# Designing a minibinder for the Ribonuclease P protein

The target is the protein component of Floricoccus Ribonuclease P, an enzyme that trims precursor transfer RNAs. The binder is a helical protein of 94 residues.

Target sequence: MKKSYRIKSSQDFQRILGKKDTFANRKFVIYKDEASEKHYRVGISVGKKIGNAVTRNRVKRLVRHSLMEFSPNIENFDFLVIVRVGVEDLDFTEIKKNLKHALKHAEIYRDGDLS

Starting binder: QELSEEEEEEEDRRSYKFLLKILYEVERKFEETNEESVMEEVKEMLQELLEIFGDQFIIDFLKSIAETKDVDTFWIFIDLMIDVLEEELEEEEQ

Predicted complex (target, then binder):
Amino acid sequence: MKKSYRIKSSQDFQRILGKKDTFANRKFVIYKDEASEKHYRVGISVGKKIGNAVTRNRVKRLVRHSLMEFSPNIENFDFLVIVRVGVEDLDFTEIKKNLKHALKHAEIYRDGDLS
Amino acid sequence: QELSEEEEEEEDRRSYKFLLKILYEVERKFEETNEESVMEEVKEMLQELLEIFGDQFIIDFLKSIAETKDVDTFWIFIDLMIDVLEEELEEEEQ
């Protein structure tokens, strides 16, 4: 994922979390705020309850790959993807399905090519 | 006596690794994470760490964590910092 599409600053995290514009399903919590750039930016949080470092890195990579695949359909927002316990048991197809569901309900993801 | 760009990167990596180790220990020690008393204890530890680190990125993050009043948001900040630090160190290994 391009470095410019990552949220890394504590001020940005504080702003987005403080907005409290959020949606959750069983596997993901999404926090959203208006875009600060002319493209989306995303932060990913995989907490310690997900597993050891190997497991967390696998989950983080699969979420990043999902977001890269979704990128043409992602509206311009600054958002955070918070991973919930249980994601570590999912394969890539299930991660994509659950993440897309959360992003749709957060109004970040729009299906393309249906117009 | 100037630090080379590579020496500065090595110092940053050591600081990131050191902080990561501390944050992993915090999360391991405090697995019962819903209590405000635990949050306040961790905040006191993190305030002591602010005097150790000179990296402004780390300082800004630790200050944001220390200023957080909501327990759920507090642990989200810690998780976000861990993820950022892990990613910075991962770049160097790949």

The target's site combines a helix carrying Ser10, Phe13, Gln14 and Leu17 with strands carrying Tyr31, Ser45 and Ile82. Lysines and arginines border this patch. The binder meets it with helices 1, 3 and 4.

All structures and binding outcomes here are computational predictions, not assay measurements. Each candidate mutates the incumbent, the best binder so far, and is compared with it.

## 1. E87A + E88K

On binder helix 4, Glu87 forms salt bridges with target Arg6 and Arg64, and Glu88 with Lys8. Can you estimate whether E87A + E88K improves, impairs or maintains binding?

Prediction: It likely impairs binding, and the incumbent stays. Ala87 only grazes Arg6 and Lys88 finds no lasting partner. Binder Glu67 gains a hydrogen bond to target Gln14, which apparently cannot offset the lost charge pairing.

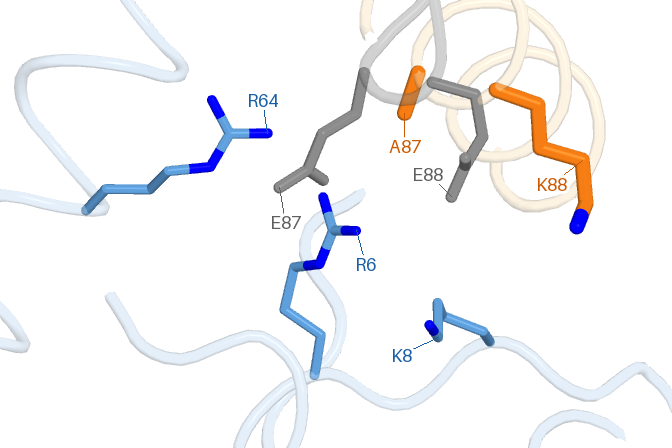
E87A + E88K beside target Arg6, Lys8 and Arg64, with old side chains gray, new ones orange and target residues blue. Dashes in these pictures mark polar contacts in a single prediction; the discussion ignores those that don't recur across predictions.

## 2. E27Q

Glu27, on binder helix 1, rests against target Lys48. Compared with the incumbent, does E27Q bind better?

Prediction: No, binding is on a par, and the mutation is not kept. Gln27 holds the same contact, suggesting that shape matters more here than negative charge.

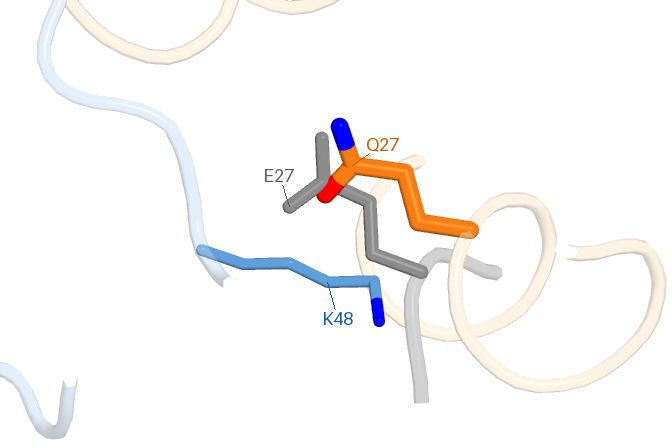
E27Q beside target Lys48.

## 3. E90L + E91L

Near the end of binder helix 4, Glu90 brushes target Arg64 and Glu91 brushes Lys3. Would E90L + E91L help or hurt?

Prediction: Neither, really, so the incumbent stands. The leucines make no persistent target contact, and the glutamates probably contribute little in this design.

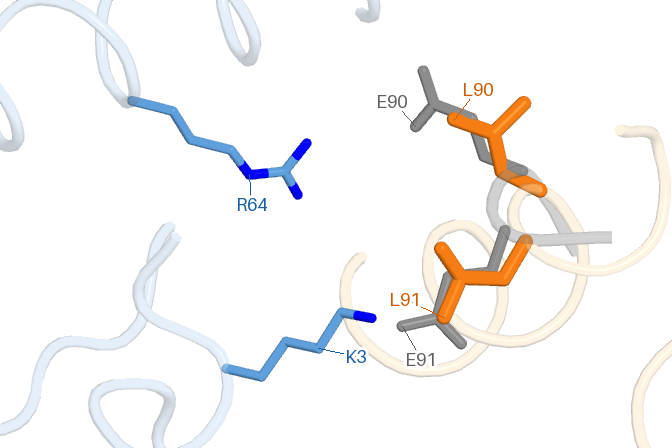
E90L + E91L with target Lys3 and Arg64.

## 4. D83N

Asp83, on binder helix 4, lightly touches target Ile44 and Lys60. Does D83N make the binder stick better?

Prediction: Yes, it improves binding and becomes the incumbent. Asn83 lies against target Ser45 and hydrogen bonds to the backbone of Val46, while binder Met81 settles against target Ser10 and Phe13. An amide can donate a hydrogen bond, unlike a charged carboxylate, which may suit this stretch of backbone.

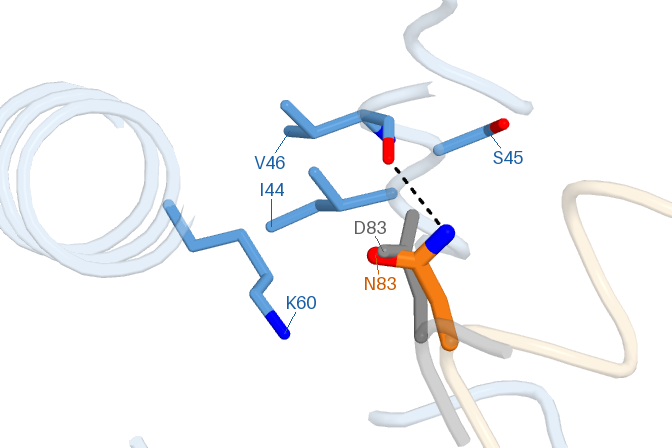
D83N with target Ile44, Ser45, Val46 and Lys60.

## 5. F61N + W75Y

The backbone of Phe61, on binder helix 3, hydrogen bonds to target Ser10. Trp75, on helix 4, has no regular target partner. Does F61N + W75Y tend to improve or spoil binding?

Prediction: It tends to spoil it and is dropped. Asn61 only skims Ser10, and Tyr75 skims target Lys49. Losing the ring at 61 may loosen the fit, though this pair cannot separate the effects.

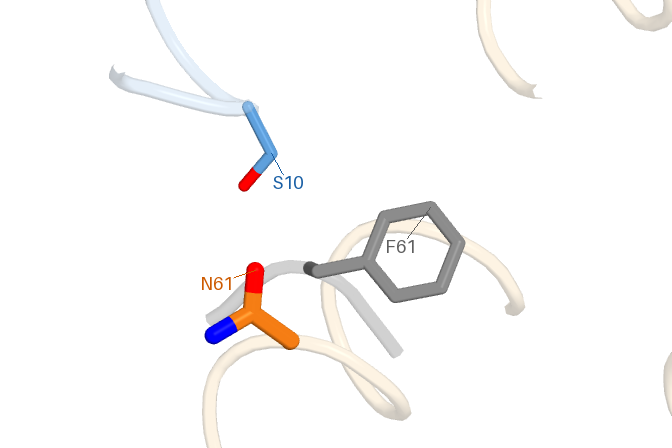
F61N beside target Ser10.

## 6. F30L + E91D

Binder Phe30, on helix 1, makes no sustained target contact, while Glu91 now forms a salt bridge with target Lys3. Is F30L + E91D likely to improve, impair or maintain binding?

Prediction: It likely impairs binding and is set aside. Asp91 pairs with target Lys3 and Arg6, and Leu30 stays off the interface. Binder Ile76 loses target Ile82, but other contacts form, so the cause is unclear.

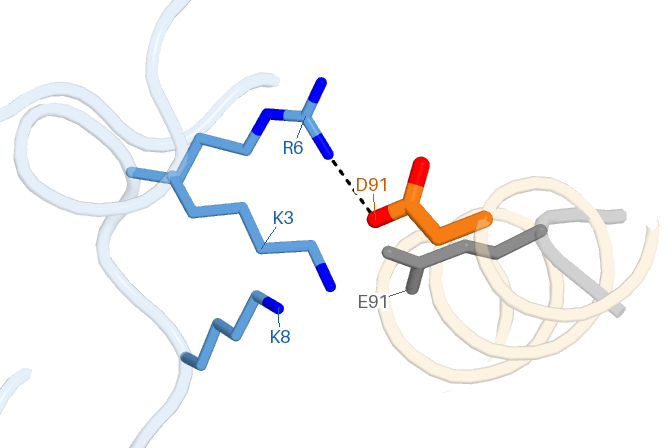
E91D with target Lys3, Arg6 and Lys8.

## 7. F77Y + E91T

Phe77, on binder helix 4, lies against target Ser10, Phe13 and Leu17, and Glu91 pairs with Lys3. Does F77Y + E91T bind better than the incumbent?

Prediction: No, binding declines sharply, and the incumbent stays. Tyr77 keeps those neighbors and hydrogen bonds to the Ser10 backbone, but binder Ser64 loses its bond to Ser10, and Thr91 disengages. The added hydroxyl, the missing charge or both could be responsible.

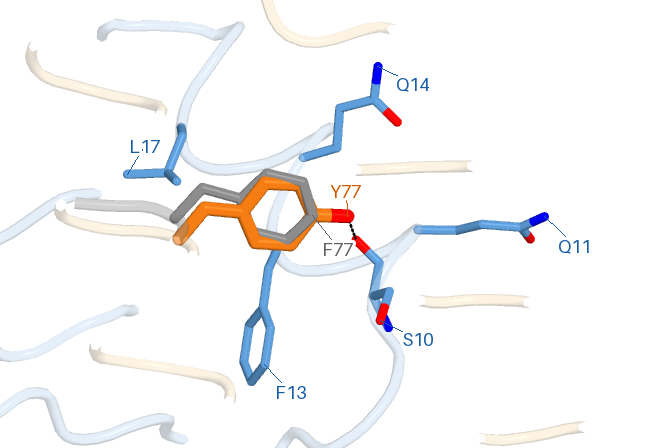
F77Y with target Ser10, Gln11, Phe13, Gln14 and Leu17.

## 8. D60E + S64A

On binder helix 3, Ser64 and the backbone of Asp60 hydrogen bond to target Ser10. Would D60E + S64A help or hurt?

Prediction: It would hurt, so it is discarded. Glu60 preserves the backbone bond, while Ala64 just grazes target Ser10 and Gln14. The missing serine hydroxyl is a plausible cause.

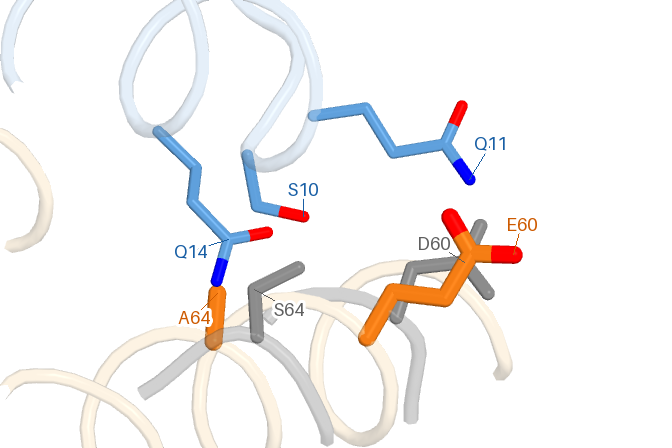
D60E + S64A with target Ser10, Gln11 and Gln14.

## 9. F57K + L80P

Binder Phe57, on helix 3, brushes target Lys8. Binder Leu80, on helix 4, nestles among target Phe13, Leu17, Ser45 and the target's own Leu80. Does F57K + L80P make the binder stick better?

Prediction: No, binding is far worse, and the candidate is rejected. The complex cannot be modelled reliably, so its contacts are unknown. Proline may disrupt helix 4, and the new lysine may repel target Lys8.

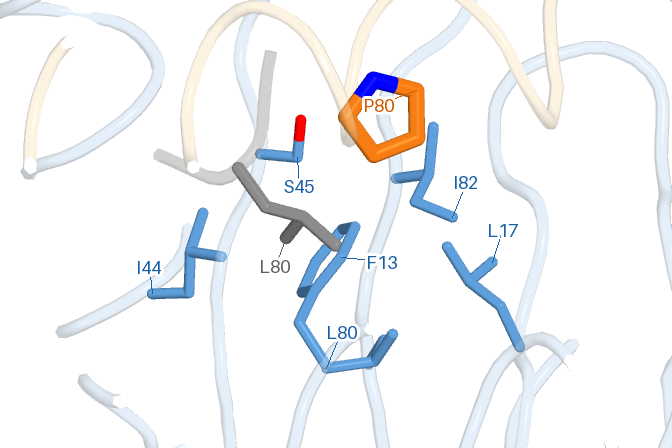
L80P with target Phe13, Leu17, Ser45, Leu80 and Ile82.

## 10. F57Y + E87D

Binder Phe57 still brushes target Lys8, and Glu87 pairs with Arg6 and Arg64. Does F57Y + E87D tend to improve or spoil binding?

Prediction: It tends to improve it, and both mutations are carried forward. Tyr57 hydrogen bonds to the Lys8 backbone, while Asp87 forms salt bridges with target Lys60 and Arg64. Adding a hydroxyl while keeping an acid seems to suit this polar rim, though neither mutation is tested alone.

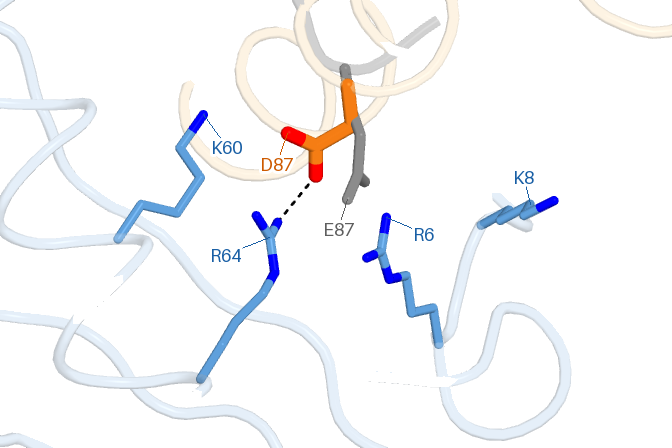
E87D with target Arg6, Lys8, Lys60 and Arg64.

## 11. F77Y + E91L

Binder Phe77 now covers target Ser10, Phe13, Gln14 and Leu17, and Glu91 pairs with Lys3 and Arg6. Would you expect F77Y + E91L to improve, impair or maintain binding?

Prediction: It likely impairs binding and is not kept. Tyr77 retains only Ser10 and Phe13, and Leu91 merely skims target Asn57. Leucine at 91 is tolerated in candidate 3, but there it replaces a glutamate without salt bridges, so either mutation could matter here.

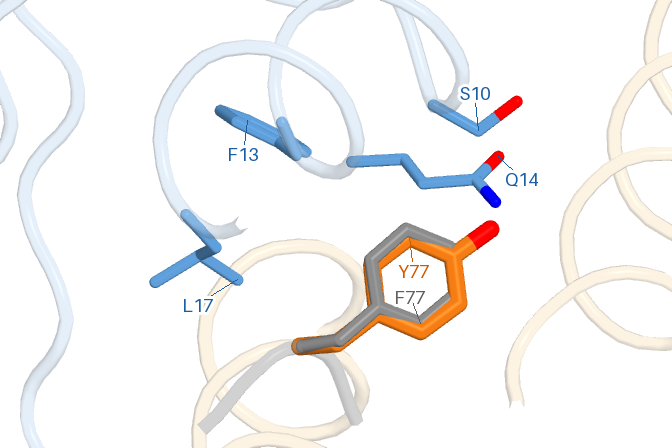
F77Y with target Ser10, Phe13, Gln14 and Leu17.

## 12. D79I + M81F

On binder helix 4, Asp79 lightly touches target Ser45 and Gly47, and Met81 rests on Ser10 and Phe13. Does D79I + M81F bind better than the incumbent?

Prediction: Yes, binding improves, making this the new incumbent. Ile79 fits against Ser45 and Gly47, while Phe81 has no lasting target contact. On helix 1, binder Glu27 reaches target Gly47 and binder Glu31 reaches Lys49. Isoleucine may cover this uncharged spot better than an acid, and phenylalanine may act within the binder, but their shares are unknown.

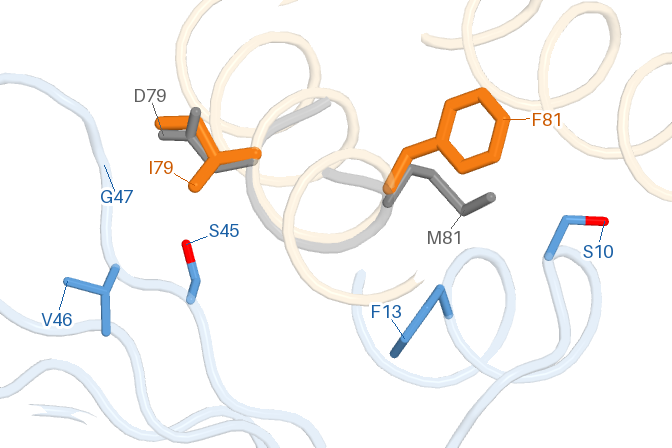
D79I + M81F with target Ser10, Phe13, Ser45, Val46 and Gly47.

## 13. S64T + T73P

Binder Ser64 now only grazes target Ser10 and Gln14, while Thr73, on helix 4, leans on Leu17. Would S64T + T73P help or hurt?

Prediction: It would hurt badly, and the incumbent stands. Thr64 hydrogen bonds to Ser10 and presses against Gln14, but binder Glu67 loses its bond to Gln14, and Pro73 leaves Leu17. Threonine's branch may crowd its neighbors, and proline may distort the helix.

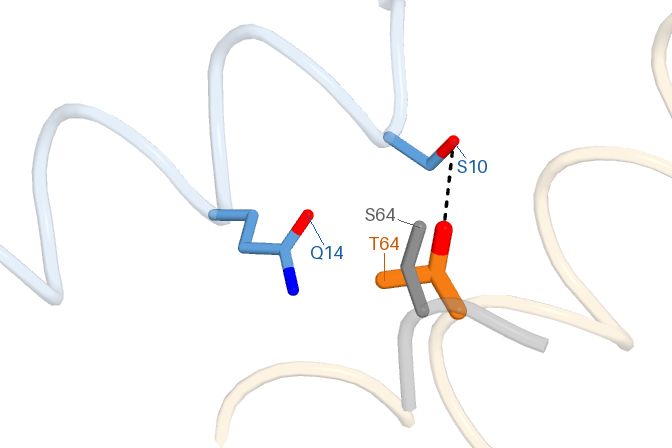
S64T with target Ser10 and Gln14.

## 14. S64T + E67S

On binder helix 3, Ser64 skims target Ser10 and Gln14, and Glu67 hydrogen bonds to Gln14. Does S64T + E67S make the binder stick better?

Prediction: No, binding is much worse, so the pair is dropped. Thr64 again bonds to Ser10, while the short Ser67 hardly reaches Gln14. Both threonine candidates lose the Glu67 bond, which may matter, though S64T is never isolated.

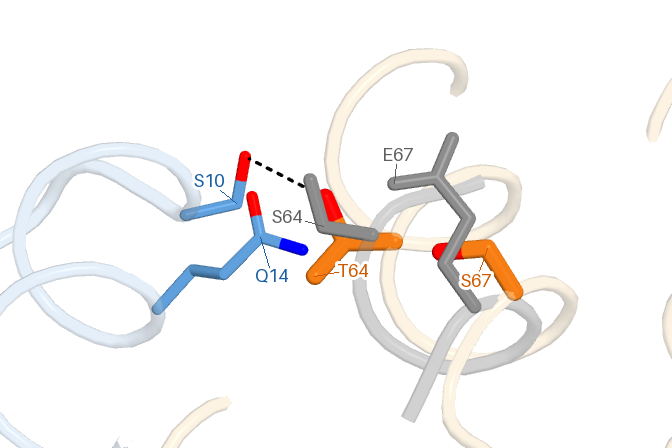
S64T beside target Ser10 and Gln14.

## 15. E86D + E88D

On binder helix 4, Glu86 forms salt bridges with target Arg56 and Lys60, and Glu88 with Lys8. Does E86D + E88D tend to improve or spoil binding?

Prediction: It tends to spoil it severely and is discarded. Asp88 keeps Lys8, but Asp86 loses its salt bridges, and binder Asp87 loses target Arg6. The charge is unchanged, so shorter reach is the likely problem.

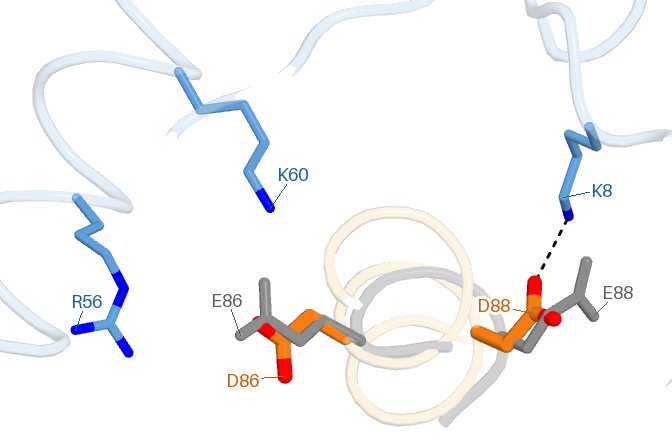
E86D + E88D with target Lys8, Arg56 and Lys60.

## 16. S15A + F61S

Binder Ser15, on helix 1, sits outside the interface, while Phe61 now spreads across target Lys8, Ser9, Ser10 and Phe13. Is S15A + F61S likely to improve, impair or maintain binding?

Prediction: It likely impairs binding, and the incumbent stays. Ala15 remains uninvolved, and Ser61 offers only a hydrogen bond to Ser10. That probably cannot replace the ring's broad coverage.

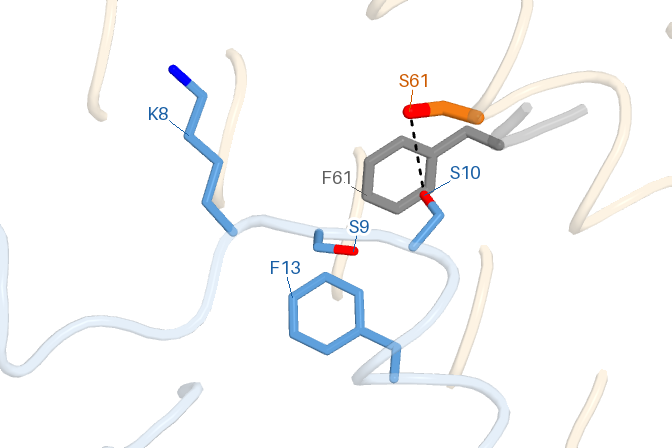
F61S with target Lys8, Ser9, Ser10 and Phe13.

## 17. E27K

Binder Glu27 lies against target Gly47 and Lys48 and hydrogen bonds to the Lys48 backbone. Does E27K bind better than the incumbent?

Prediction: No, binding declines steeply, and the mutation is rejected. Lys27 disengages, and binder Glu31 loses target Lys49. Since neutral glutamine is tolerated in candidate 2, repulsion from the target's lysines is a likely explanation.

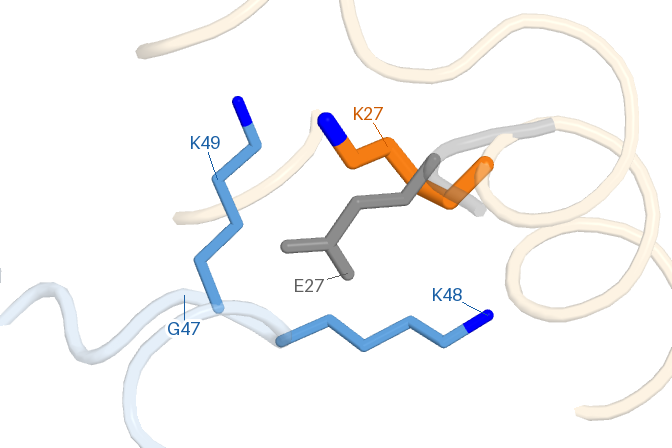
E27K with target Gly47, Lys48 and Lys49.

## 18. F61N

Binder Phe61 covers target Lys8, Ser9, Ser10 and Phe13. Would F61N alone help or hurt?

Prediction: It would hurt greatly, so phenylalanine stays. Asn61 hydrogen bonds to Ser10 but gives up the other partners. This single mutation supports the inference from candidates 5 and 16 that a small polar residue cannot substitute for the ring.

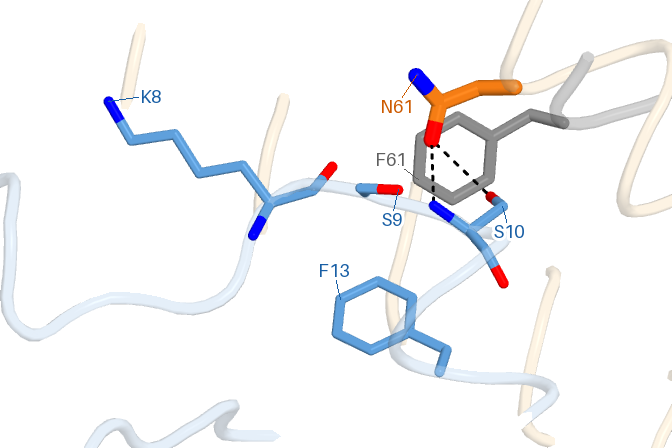
F61N with target Lys8, Ser9, Ser10 and Phe13.

## 19. F61M + L80K

Binder Phe61 covers target Lys8, Ser9, Ser10 and Phe13, and binder Leu80 sits against Phe13 and Ser45. Does F61M + L80K make the binder stick better?

Prediction: No, binding is far worse, and the incumbent stands. No dependable arrangement of the complex emerges. Burying a lysine in a hydrophobic patch is probably costly, and losing the ring at 61 may add to that.

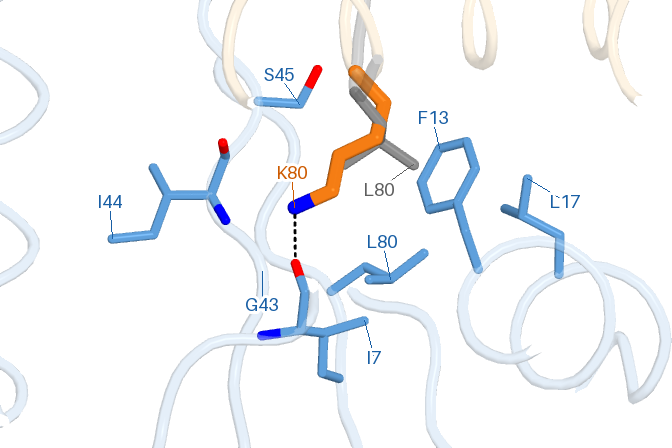
L80K with target Ile7, Phe13, Leu17, Ser45 and Leu80.

## What the predictions favor

The best design is candidate 12, carrying F57Y + D79I + M81F + D83N + E87D. It is predicted to bind far better than the starting binder, with a confidently modelled interface.

Final binder: QELSEEEEEEEDRRSYKFLLKILYEVERKFEETNEESVMEEVKEMLQELLEIFGDQYIIDFLKSIAETKDVDTFWIFIILFINVLEDELEEEEQ

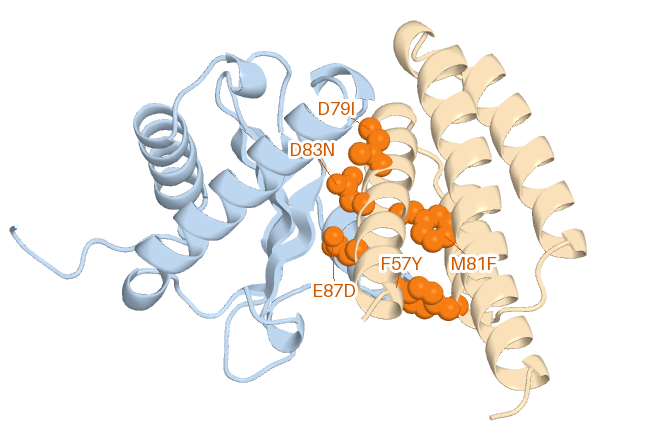
The whole final complex, with the target pale blue, the binder pale orange and side chains that differ from the start as orange spheres.

At the center, the predictions favor hydrophobic cover. Binder Phe61, Phe77, Leu80 and Val84 surround target Phe13, while binder Ile76 meets target Leu17, Tyr31 and Ile82, and binder Ile79 meets target Ser45 and Gly47. The ring at 61 has the clearest support.

Around that core, they favor well-placed hydrogen bonds: binder Asn83 to the target's Val46 backbone, Tyr57 to its Lys8 backbone, Glu27 to its Lys48 backbone and Glu67 to its Gln14. The basic rim calls for acids of suitable length, with binder Glu86 reaching target Arg56 and Lys60, Asp87 reaching Arg6 and Arg64, Glu88 reaching Lys8, and Glu91 reaching Lys3 and Lys8.

The predictions argue against lysine at binder position 27 and small polar residues at 61. With less certainty, because the mutations come in pairs, they also disfavor proline at 73 or 80, lysine at 80, tyrosine at 77, replacing Ser64 and shortening Glu86.